Design review of a nanobody against Aeropyrum UPF0148 protein APE_0207

The target was UPF0148 protein APE_0207 from Aeropyrum: MGGEGPGSDDIVKKMAQLMMQGAVMLDKTCPADGLPLFKLKTGDVVCPVHGKVVIVASDEEARDVEVEEIIREVRYRAARNVMKGLEEDNVDTVSKWLGVLETAERILAIRRGSRQGQGSVRGEGRESK

The starting nanobody, numbered sequentially along its chain, was: QVQLQESGGGLVQAGDSLRLSCTTSGSITNFDSMGWFRQAPGEEREFGASIARDGSTYYADSVKGRFTISRDNAKNTVYLQMNSLKAEDTAVYYCAASTFLGRRGSIIRDYWGQGTQVTVSS

Co-folded model of the target and the binder:
């Protein structure tokens, strides 16, 4: 399945084209090539080289990873929407998205703690059962 | 519990070279790709370079020809050789690794280091 297309300089062009079309670069990389993933206005997530990413996994693992992926995306978008609200001098937009950002950070922190608790059922903090 | 640790950053002059290292706490072969991103103050994090499991490499246009990514599996380390440095290369450089989860290979997990500062003075 080699993908050594002759347009290797086309990668930069593809990334720029996605951003010009309004795609948002994510804090995620494609394991096939290490390139950043992009979220399109349609909601699709794409790799510049491999196109649309389709996640197929066991229901259990997929759900855990999908939740974390969703929360990380919420965090990123909340920060951008705060900036958009600032540009428009819209206090309501800024306030709402700051709340979303805080909630996302708290969820990620809780899930990180749960992973540690999973590895040690009798962890500290009296939360181990 | 993967940890990535960057090193090799510092203050250099324009035109100088610098080599960044990123060492993994586990086997580097556990990852499907590794790479370097960078973030200048007040800017979005941007892609620099990456290397896939099969050895394929990718570079942002702004660094192509000046930066070289390489991997040493025996040392669990990825390197970024940065030549002909410019003031515009000043940034915090982050090592990243990414892998598909599970045997079916569709779910993605990535890992990031804490970053190392590179400052290029004119």
């Amino acid at each position: 399945m080699g993908g050594e297309g002759p347009g290797s300089d086309d990668i930069v062009k593809k990334m720029a084209q996605l951003m010009m079309q309004g795609a948002v670069m994510l804090d995620k990389t494609c394991p096939a090539d290490g390139l950043p993933l992009f979220k399109l206005k349609t909601g699709d997530v794409v790799c510049p080289v491999h196109g649309k990413v389709v996640i197929v996994a066991s229901d259990e693992e997929a759900r855990d990873v999908e939740v974390e992926e969703i929360i990380r995306e919420v965090r990123y978008r909340a920060a951008r929407n705060v900036m958009k609200g600032l540009e428009e001098d819209n206090v309501d937009t800024v306030s709402k998205w700051l709340g979303v950002l805080e909630t996302a950070e708290r969820i990620l922190a809780i899930r990180r703690g749960s992973r540690q608790g999973q590895g040690s059922v009798r962890g500290e903090g009296r939360e181990s059962k | 519990q993967v940890q990535l640790q960057e090193s090799g950053g510092g203050l250099v002059q324009a035109g100088d070279s610098l080599r960044l290292s990123c060492t993994t706490s586990g086997s580097i072969t556990n990852f499907d790709s590794m790479g370097w991103f960078r973030q200048a103050p007040g800017e979005e994090r941007e892609f620099g370079a990456s290397i896939a499991r099969d050895g394929s490499t990718y570079y942002a246009d702004s660094v192509k020809g000046r930066f070289t990514i390489s991997r040493d599996n025996a040392k669990n380390t990825v390197y970024l050789q940065m030549n002909s440095l410019k003031a515009e290369d000043t940034a915090v450089y982050y090592c990243a690794a990414s892998t598909f989860l599970g045997r079916r290979g569709s779910i993605i997990r990535d890992y990031w280091g804490q970053g190392t500062q590179v400052t290029v003075s004119s």

All structures were computer models, and the effects on binding were predicted from them rather than measured.

The first mutant combined p.Tyr59His in the binder's CDR2 with p.Phe100Leu, p.Ile107Trp and p.Asp110Glu in CDR3. The starting design had no reliable placement on the target, so the old residues had no known partners. The set was predicted to be deleterious. The mutant was equally hard to place, leaving no contacts to explain the result.

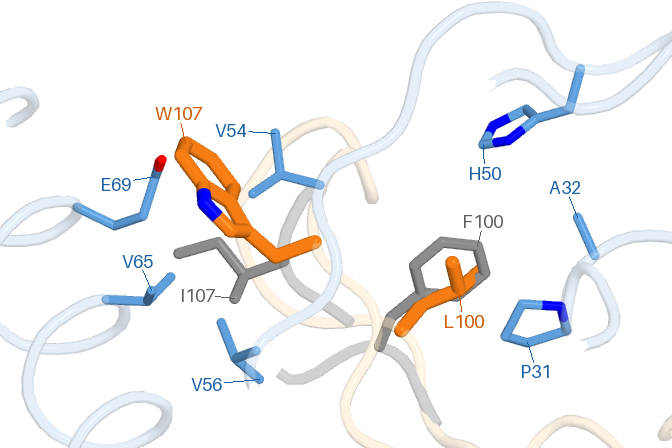
Edits p.Ile107Trp and p.Phe100Leu near target Pro31, His50 and Val54, with the old binder laid onto the new pose, old side chains gray, new ones orange and target residues blue. The close-ups each come from a single predicted structure, whose polar contacts are dashed; the text counts only contacts that most of the models share.

Again from the starting design, p.Tyr59Phe removed a hydroxyl and p.Ser98Thr added a methyl, both at positions without established contacts. Predicted affinity fell. No dependable pose emerged, and the edits' effects could not be separated.

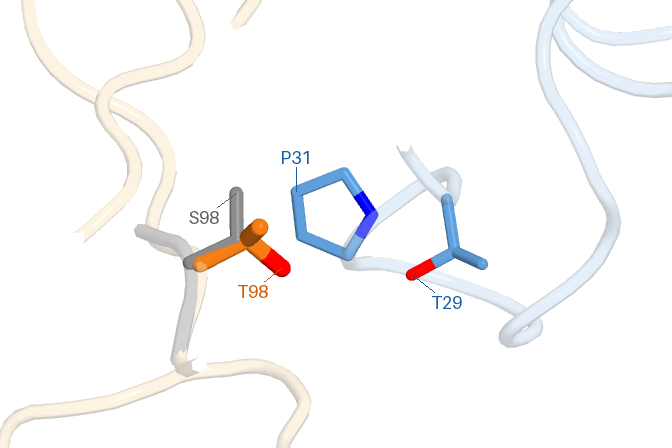
Edit p.Ser98Thr near target Thr29 and Pro31, with the old binder laid onto the new pose.

The edit p.Ser106Pro replaced a CDR3 serine whose partners were likewise unknown. It was predicted to be neutral. Proline restricts a loop's backbone, but the binding mode stayed uncertain and the starting design was kept.

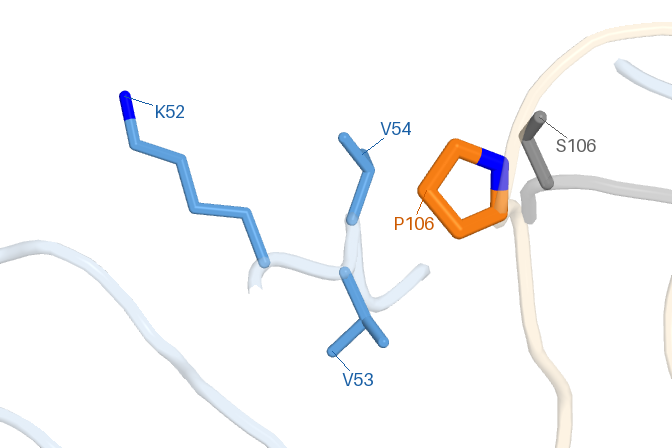
Edit p.Ser106Pro near target Lys52, Val53 and Val54, with the old binder laid onto the new pose.

Next, p.Leu101Val and p.Ile107Tyr changed two aliphatic CDR3 residues with no defined contacts. Predicted affinity rose sharply, and this mutant became the current lead. A credible pose appeared, with binder Val101 against target Val56, Ala62 and Val65, and binder Tyr107 against target Val54, Val56 and Val65. The small side chain and broad ring probably covered this nonpolar patch together, though neither was tested alone.

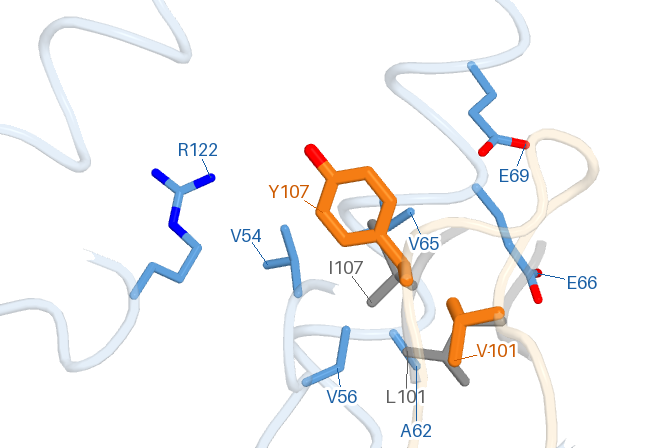
Edits p.Ile107Tyr and p.Leu101Val near target Val54, Val56, Ala62 and Val65, with the old binder laid onto the new pose.

One mutant of that lead carried p.Tyr58Trp, p.Phe100Pro, p.Ile108Ser and p.Arg109Asn. Binder Tyr58 had touched target Gly5, Ile11 and Asp33, and binder Phe100 target Pro31 and Ala32. Binder Ile108 had rested on target Pro31, Leu37, Val53 and Ile55, pairing its backbone with target Val54 and Val56. Binder Arg109 had lain along target residues 56 to 58 and formed a salt bridge with target Asp59. The mutant scored below the current lead in the predictions. Although binder Trp58 gained contacts, Pro100 kept only target Pro31, Ser108 merely grazed target Val56, and Asn109 held nothing steadily. Lost CDR3 packing and pairing probably outweighed the gains.

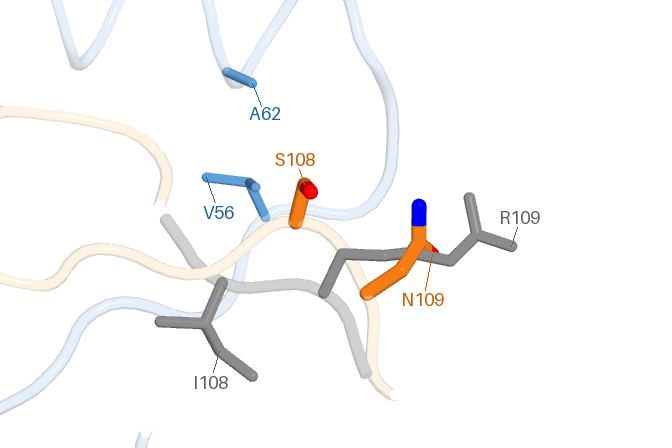
Edits p.Ile108Ser and p.Arg109Asn near target Val56 and Ala62, with the old binder laid onto the new pose.

The pair p.Tyr59Gln and p.Ile108Trp altered a tyrosine that only brushed target Ser8 and that same well-packed isoleucine. It was predicted to be severely damaging, and the model no longer settled on a pose. Tryptophan may have been too bulky for the site, although the glutamine could have contributed.

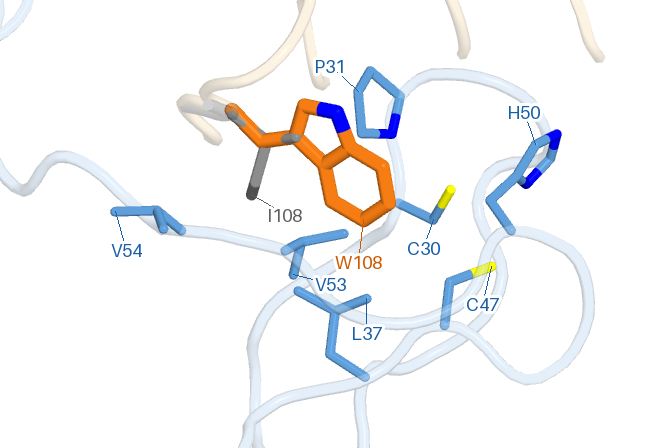
Edit p.Ile108Trp near target Pro31, Leu37, Val53 and Val54.

In CDR2, p.Ser50Val replaced a serine that hydrogen-bonded to the backbone of target Asp33 and lay against target Gly34. Predicted affinity fell steeply, and the pose became unreliable. Valine cannot make that side-chain hydrogen bond, and its branching may have crowded the target loop.

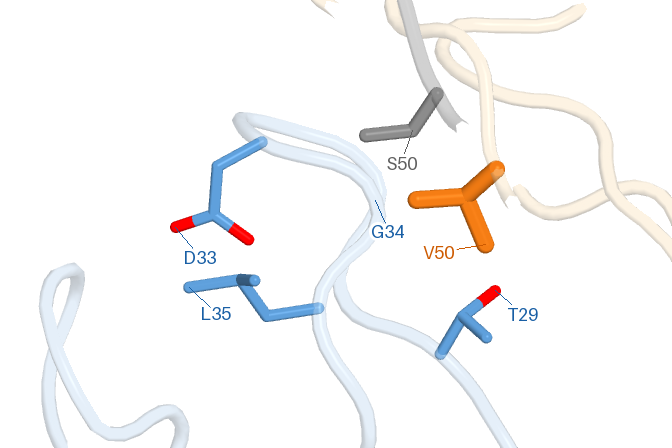
Edit p.Ser50Val near target Thr29, Asp33 and Gly34.

With p.Asp54Gly and p.Tyr107Leu, the binder gave up an aspartate that skimmed target Gly2 and the ring covering target Val54, Val56 and Val65. This was expected to reduce affinity. Binder Gly54 made no lasting contact, Leu107 missed target Val56, and binder Val101 lost target Ala62 and Val65. Thinner coverage of the patch was the likely cause, despite a new salt bridge from binder Arg45 to target Asp27.

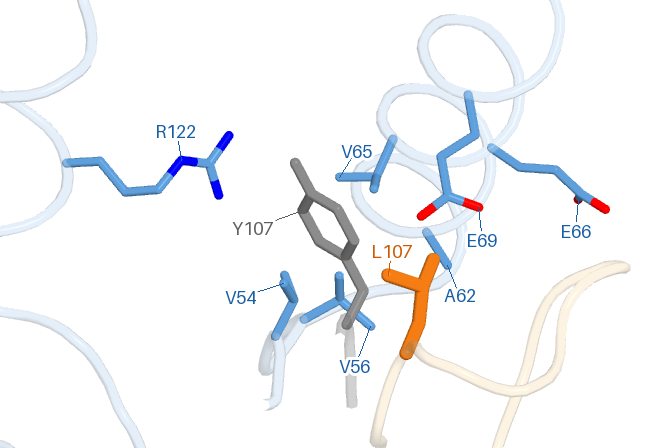
Edit p.Tyr107Leu near target Val54, Val56, Ala62 and Val65.

The edit p.Ser98Thr returned on its own. The serine had touched target Thr29 and Pro31 and hydrogen-bonded to the Thr29 backbone. The change was predicted to be beneficial and joined the current lead. Threonine kept that bond and added another to target Thr29. Binder Phe37 shifted onto target Asp27 and Lys28, and binder Arg45 paired with target Asp27, while binder Ser33 lost its bonds to the target backbone. The methyl may have oriented the hydroxyl favorably, whereas its earlier test had included p.Tyr59Phe and lacked a defined pose.

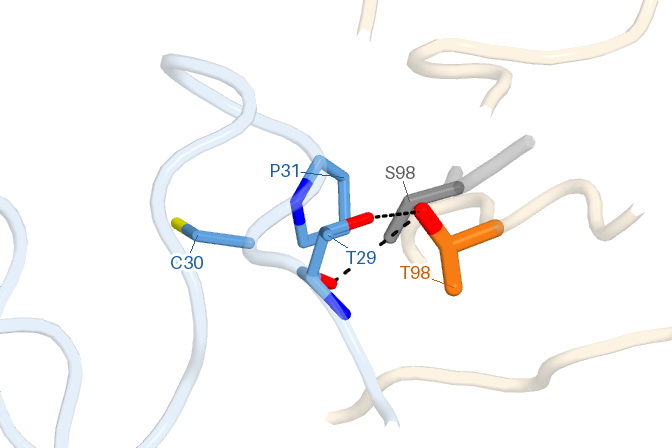
Edit p.Ser98Thr near target Thr29, Cys30 and Pro31.

Another mutant brought together p.Tyr58Leu, p.Thr98Val, p.Arg109Asn and p.Tyr111Arg. Binder Tyr58 now lay on target Met15, Leu35 and Pro36, binder Thr98 bonded to target Thr29, and binder Arg109 and Tyr111 both engaged target Asp59. The combination was predicted to be strongly deleterious, with no trustworthy pose. Removing several polar partners and an aromatic ring together plausibly explained this, without implicating any single edit.

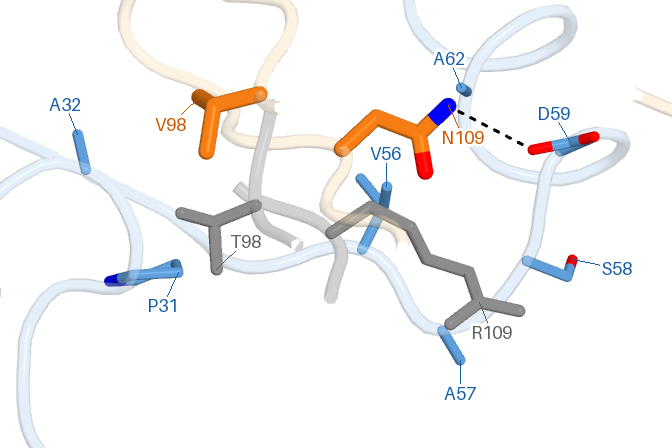
Edits p.Arg109Asn and p.Thr98Val near target Pro31, Val56 and Asp59.

The edits p.Arg109Leu and p.Asp110Ser neutralized adjacent CDR3 residues that had formed salt bridges with target Asp59 and Lys28, respectively. Predicted affinity dropped heavily, and the binder could not be placed with confidence. The two charge pairs may have held the loop in register.

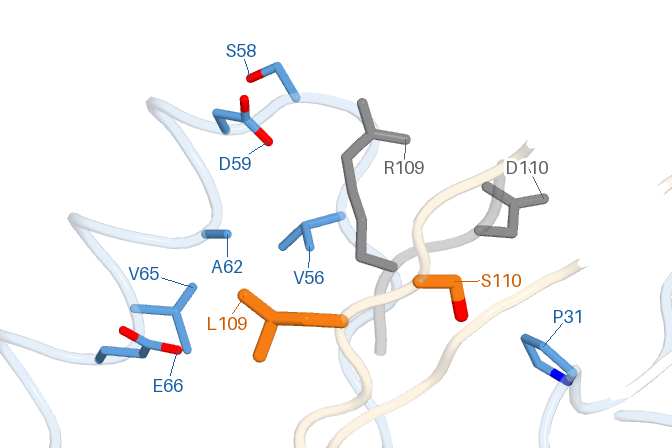
Edits p.Arg109Leu and p.Asp110Ser near target Val56, Ser58 and Asp59.

In the following mutant, p.Asp32Trp enlarged a CDR1 residue touching target Pro31, and p.Arg109Glu reversed the charge paired with target Asp59. This was expected to reduce affinity greatly, and no clear pose survived. Glutamate would probably repel the target aspartate, though crowding by tryptophan was also possible.

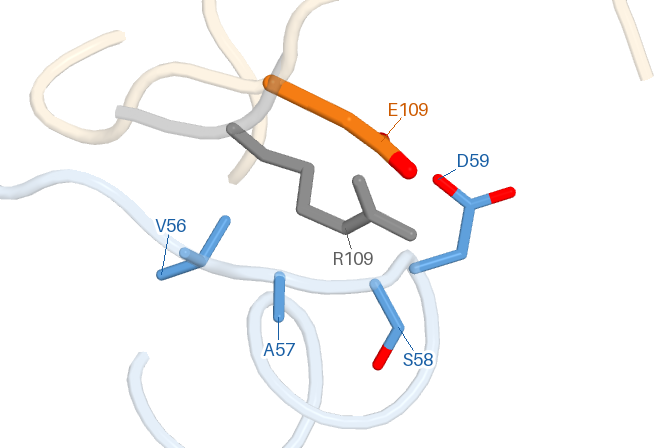
Edit p.Arg109Glu near target Val56, Ala57, Ser58 and Asp59.

Alone, p.Tyr58Phe removed the hydroxyl from the ring resting on target Met15, Leu35 and Pro36. It was predicted to be tolerated, with no clear gain, and was not retained. Phenylalanine kept those partners and added target Ile11, suggesting that the ring mattered more than its hydroxyl.

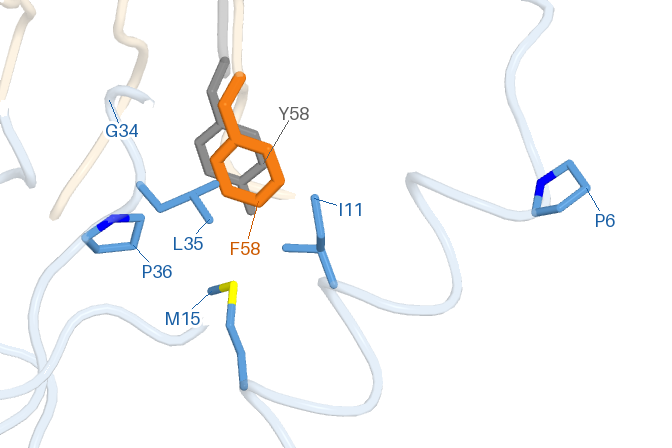
Edit p.Tyr58Phe near target Ile11, Met15, Leu35 and Pro36.

CDR3 then received p.Thr99Arg, p.Phe100Asp, p.Gly105Asp and p.Tyr107Val. Binder Thr99 had only glanced against target Pro31, while binder Phe100 covered target Pro31, Ala32 and His50. The backbone of binder Gly105 had bonded to target His50, and binder Tyr107 had spanned the target's three valines at 54, 56 and 65. The mutant scored far below the current lead in the predictions and lacked a convincing pose. Losing both rings and putting charge against nonpolar surface were plausible causes.

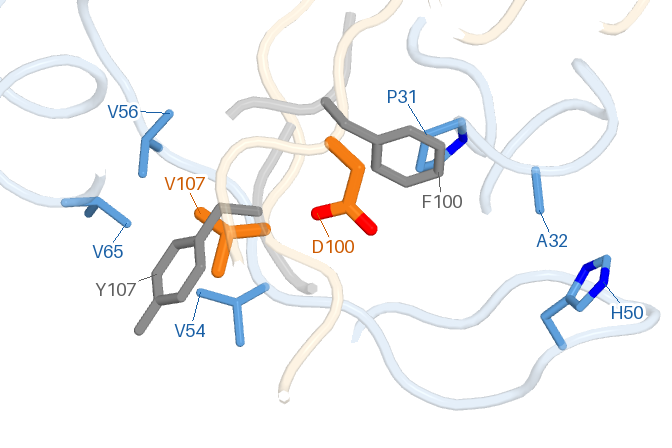
Edits p.Tyr107Val and p.Phe100Asp near target Pro31, His50, Val54 and Val65.

The edits p.Ser50Asn and p.Gly102Asp replaced the serine, now bonded to the backbone of target Gly34, and a glycine in faint contact with target Glu66 and Glu69. Together they were predicted to be neutral and were set aside. Binder Asn50 still touched target Gly34 and hydrogen-bonded to target Thr29, so it may have supplied the polarity that valine lacked. Binder Asp102 sat near the like charge of target Glu69, which lost its bond to binder Arg103. Opposing effects could have cancelled.

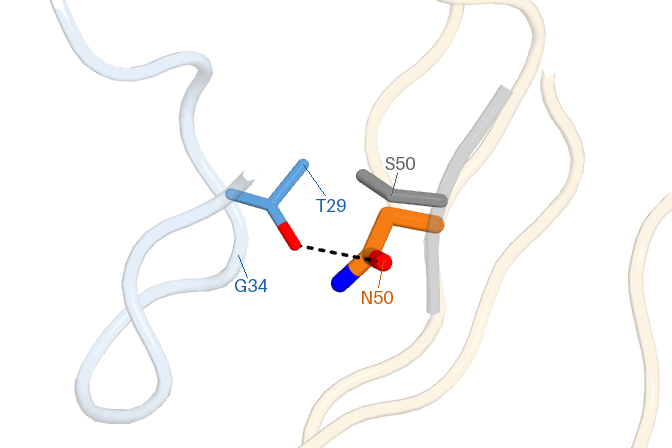
Edit p.Ser50Asn near target Thr29 and Gly34.

A further mutant combined p.Ala52Asn, p.Phe100Leu, p.Gly105Ala and p.Asp110Trp. Binder Ala52 had touched target Asp33, binder Phe100 and Gly105 had both met target His50, and binder Asp110 had paired with target Lys28. These edits were predicted to be highly damaging, and the pose was no longer dependable. Loss of the ring and the salt bridge offered a likely but untested explanation.

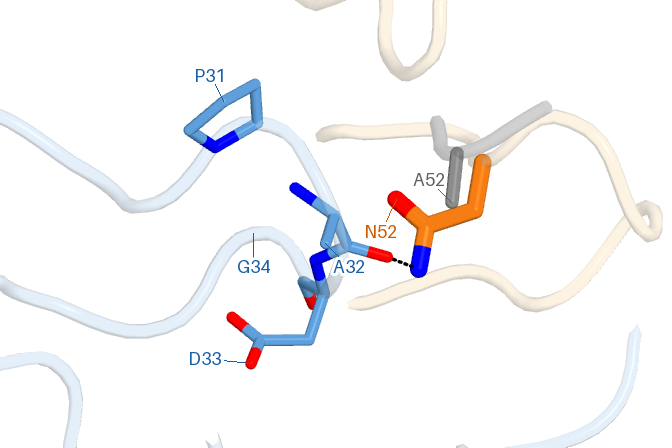
Edit p.Ala52Asn near target Pro31, Ala32, Asp33 and Gly34.

Within CDR2, p.Ala52Tyr enlarged the residue beside target Asp33, and p.Tyr58Val shrank the one on target Met15, Leu35 and Pro36. Predicted affinity fell by a wide margin, leaving the binding mode unresolved. Valine probably could not reach across the ring's former partners, and tyrosine may have fitted poorly at binder position 52.

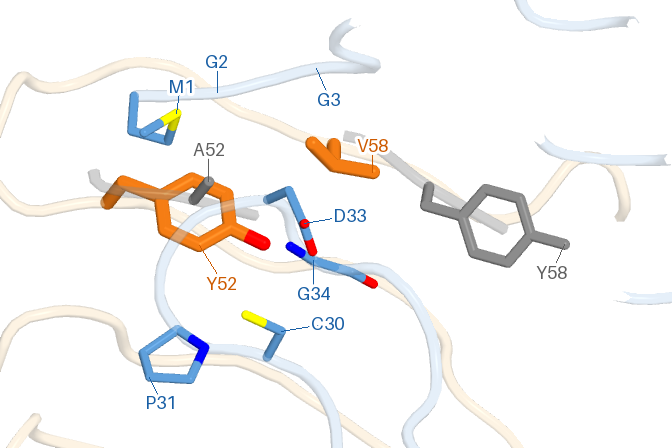
Edits p.Ala52Tyr and p.Tyr58Val near target Pro31, Asp33 and Gly34.

The edits p.Ser33Val, p.Ala52Leu, p.Arg104Ser and p.Gly105Arg spanned all three CDRs. The old residues had contacted target Pro31, Asp33, Glu69 and His50, respectively. The set was predicted to be advantageous and was carried forward. Binder Val33 added target Thr29 to its partners, and binder Leu52 added target Ala32. Binder Ser104 hydrogen-bonded to target Glu69, while binder Arg105 preserved the backbone bond to target His50. Fuller packing around the target loop and the new bond probably outweighed the contacts that binder Phe37 and Phe47 lost with target Thr29, but no edit was isolated.

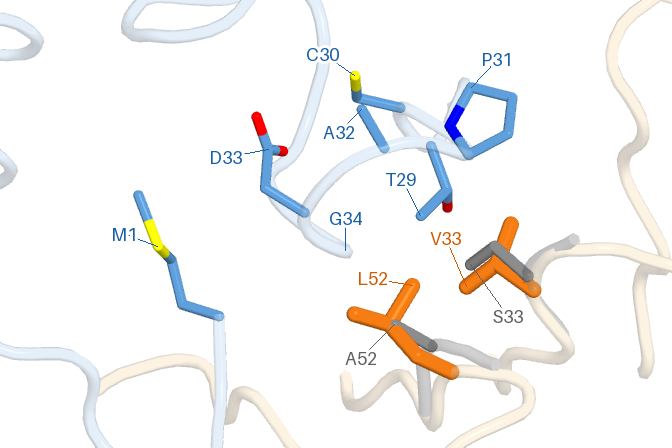
Edits p.Ser33Val and p.Ala52Leu near target Thr29, Pro31, Ala32 and Asp33.

That mutant was the best overall, with predicted affinity far above the start and a moderately confident interface. It carried p.Ser33Val, p.Ala52Leu, p.Ser98Thr, p.Leu101Val, p.Arg104Ser, p.Gly105Arg and p.Ile107Tyr, and its sequence was: QVQLQESGGGLVQAGDSLRLSCTTSGSITNFDVMGWFRQAPGEEREFGASILRDGSTYYADSVKGRFTISRDNAKNTVYLQMNSLKAEDTAVYYCAATTFVGRSRSYIRDYWGQGTQVTVSS

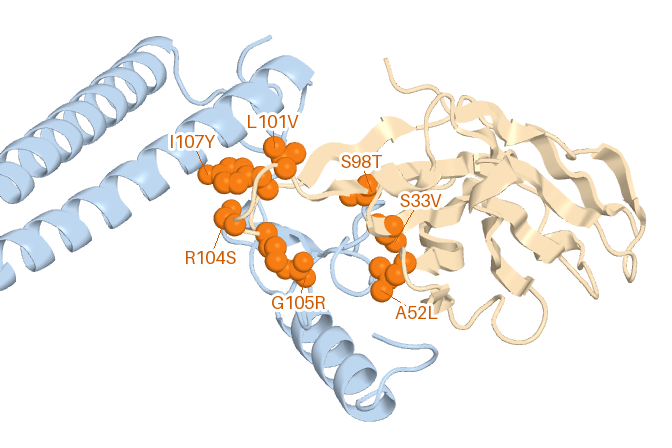
The final complex, with the target pale blue, the binder pale orange and side chains that differ from the start as orange spheres.

The predictions favored nonpolar coverage of target Val54, Val56, Ala62 and Val65 by binder Val101 and Tyr107, with binder Ile108 packed alongside and its backbone paired to the target's. Around the target loop from Thr29 to Pro36, they favored aliphatic side chains at binder positions 33 and 52, aromatic rings at 58 and 100, and a compact polar residue at 50. Threonine was preferred at binder position 98, although in the final model it packed on target Pro31 without its earlier hydrogen bonds. Binder Arg45, Arg109 and Asp110 supplied complementary charges for target Asp27, Asp59 and Lys28, and binder Ser104 offered a hydroxyl to target Glu69.

The predictions disfavored valine at binder position 50, the only harmful edit tested alone. With less certainty, because other edits accompanied them, they argued against replacing the rings at binder positions 58, 100 and 107 with smaller side chains, putting serine or tryptophan at 108, and removing or reversing the charges at 109 and 110.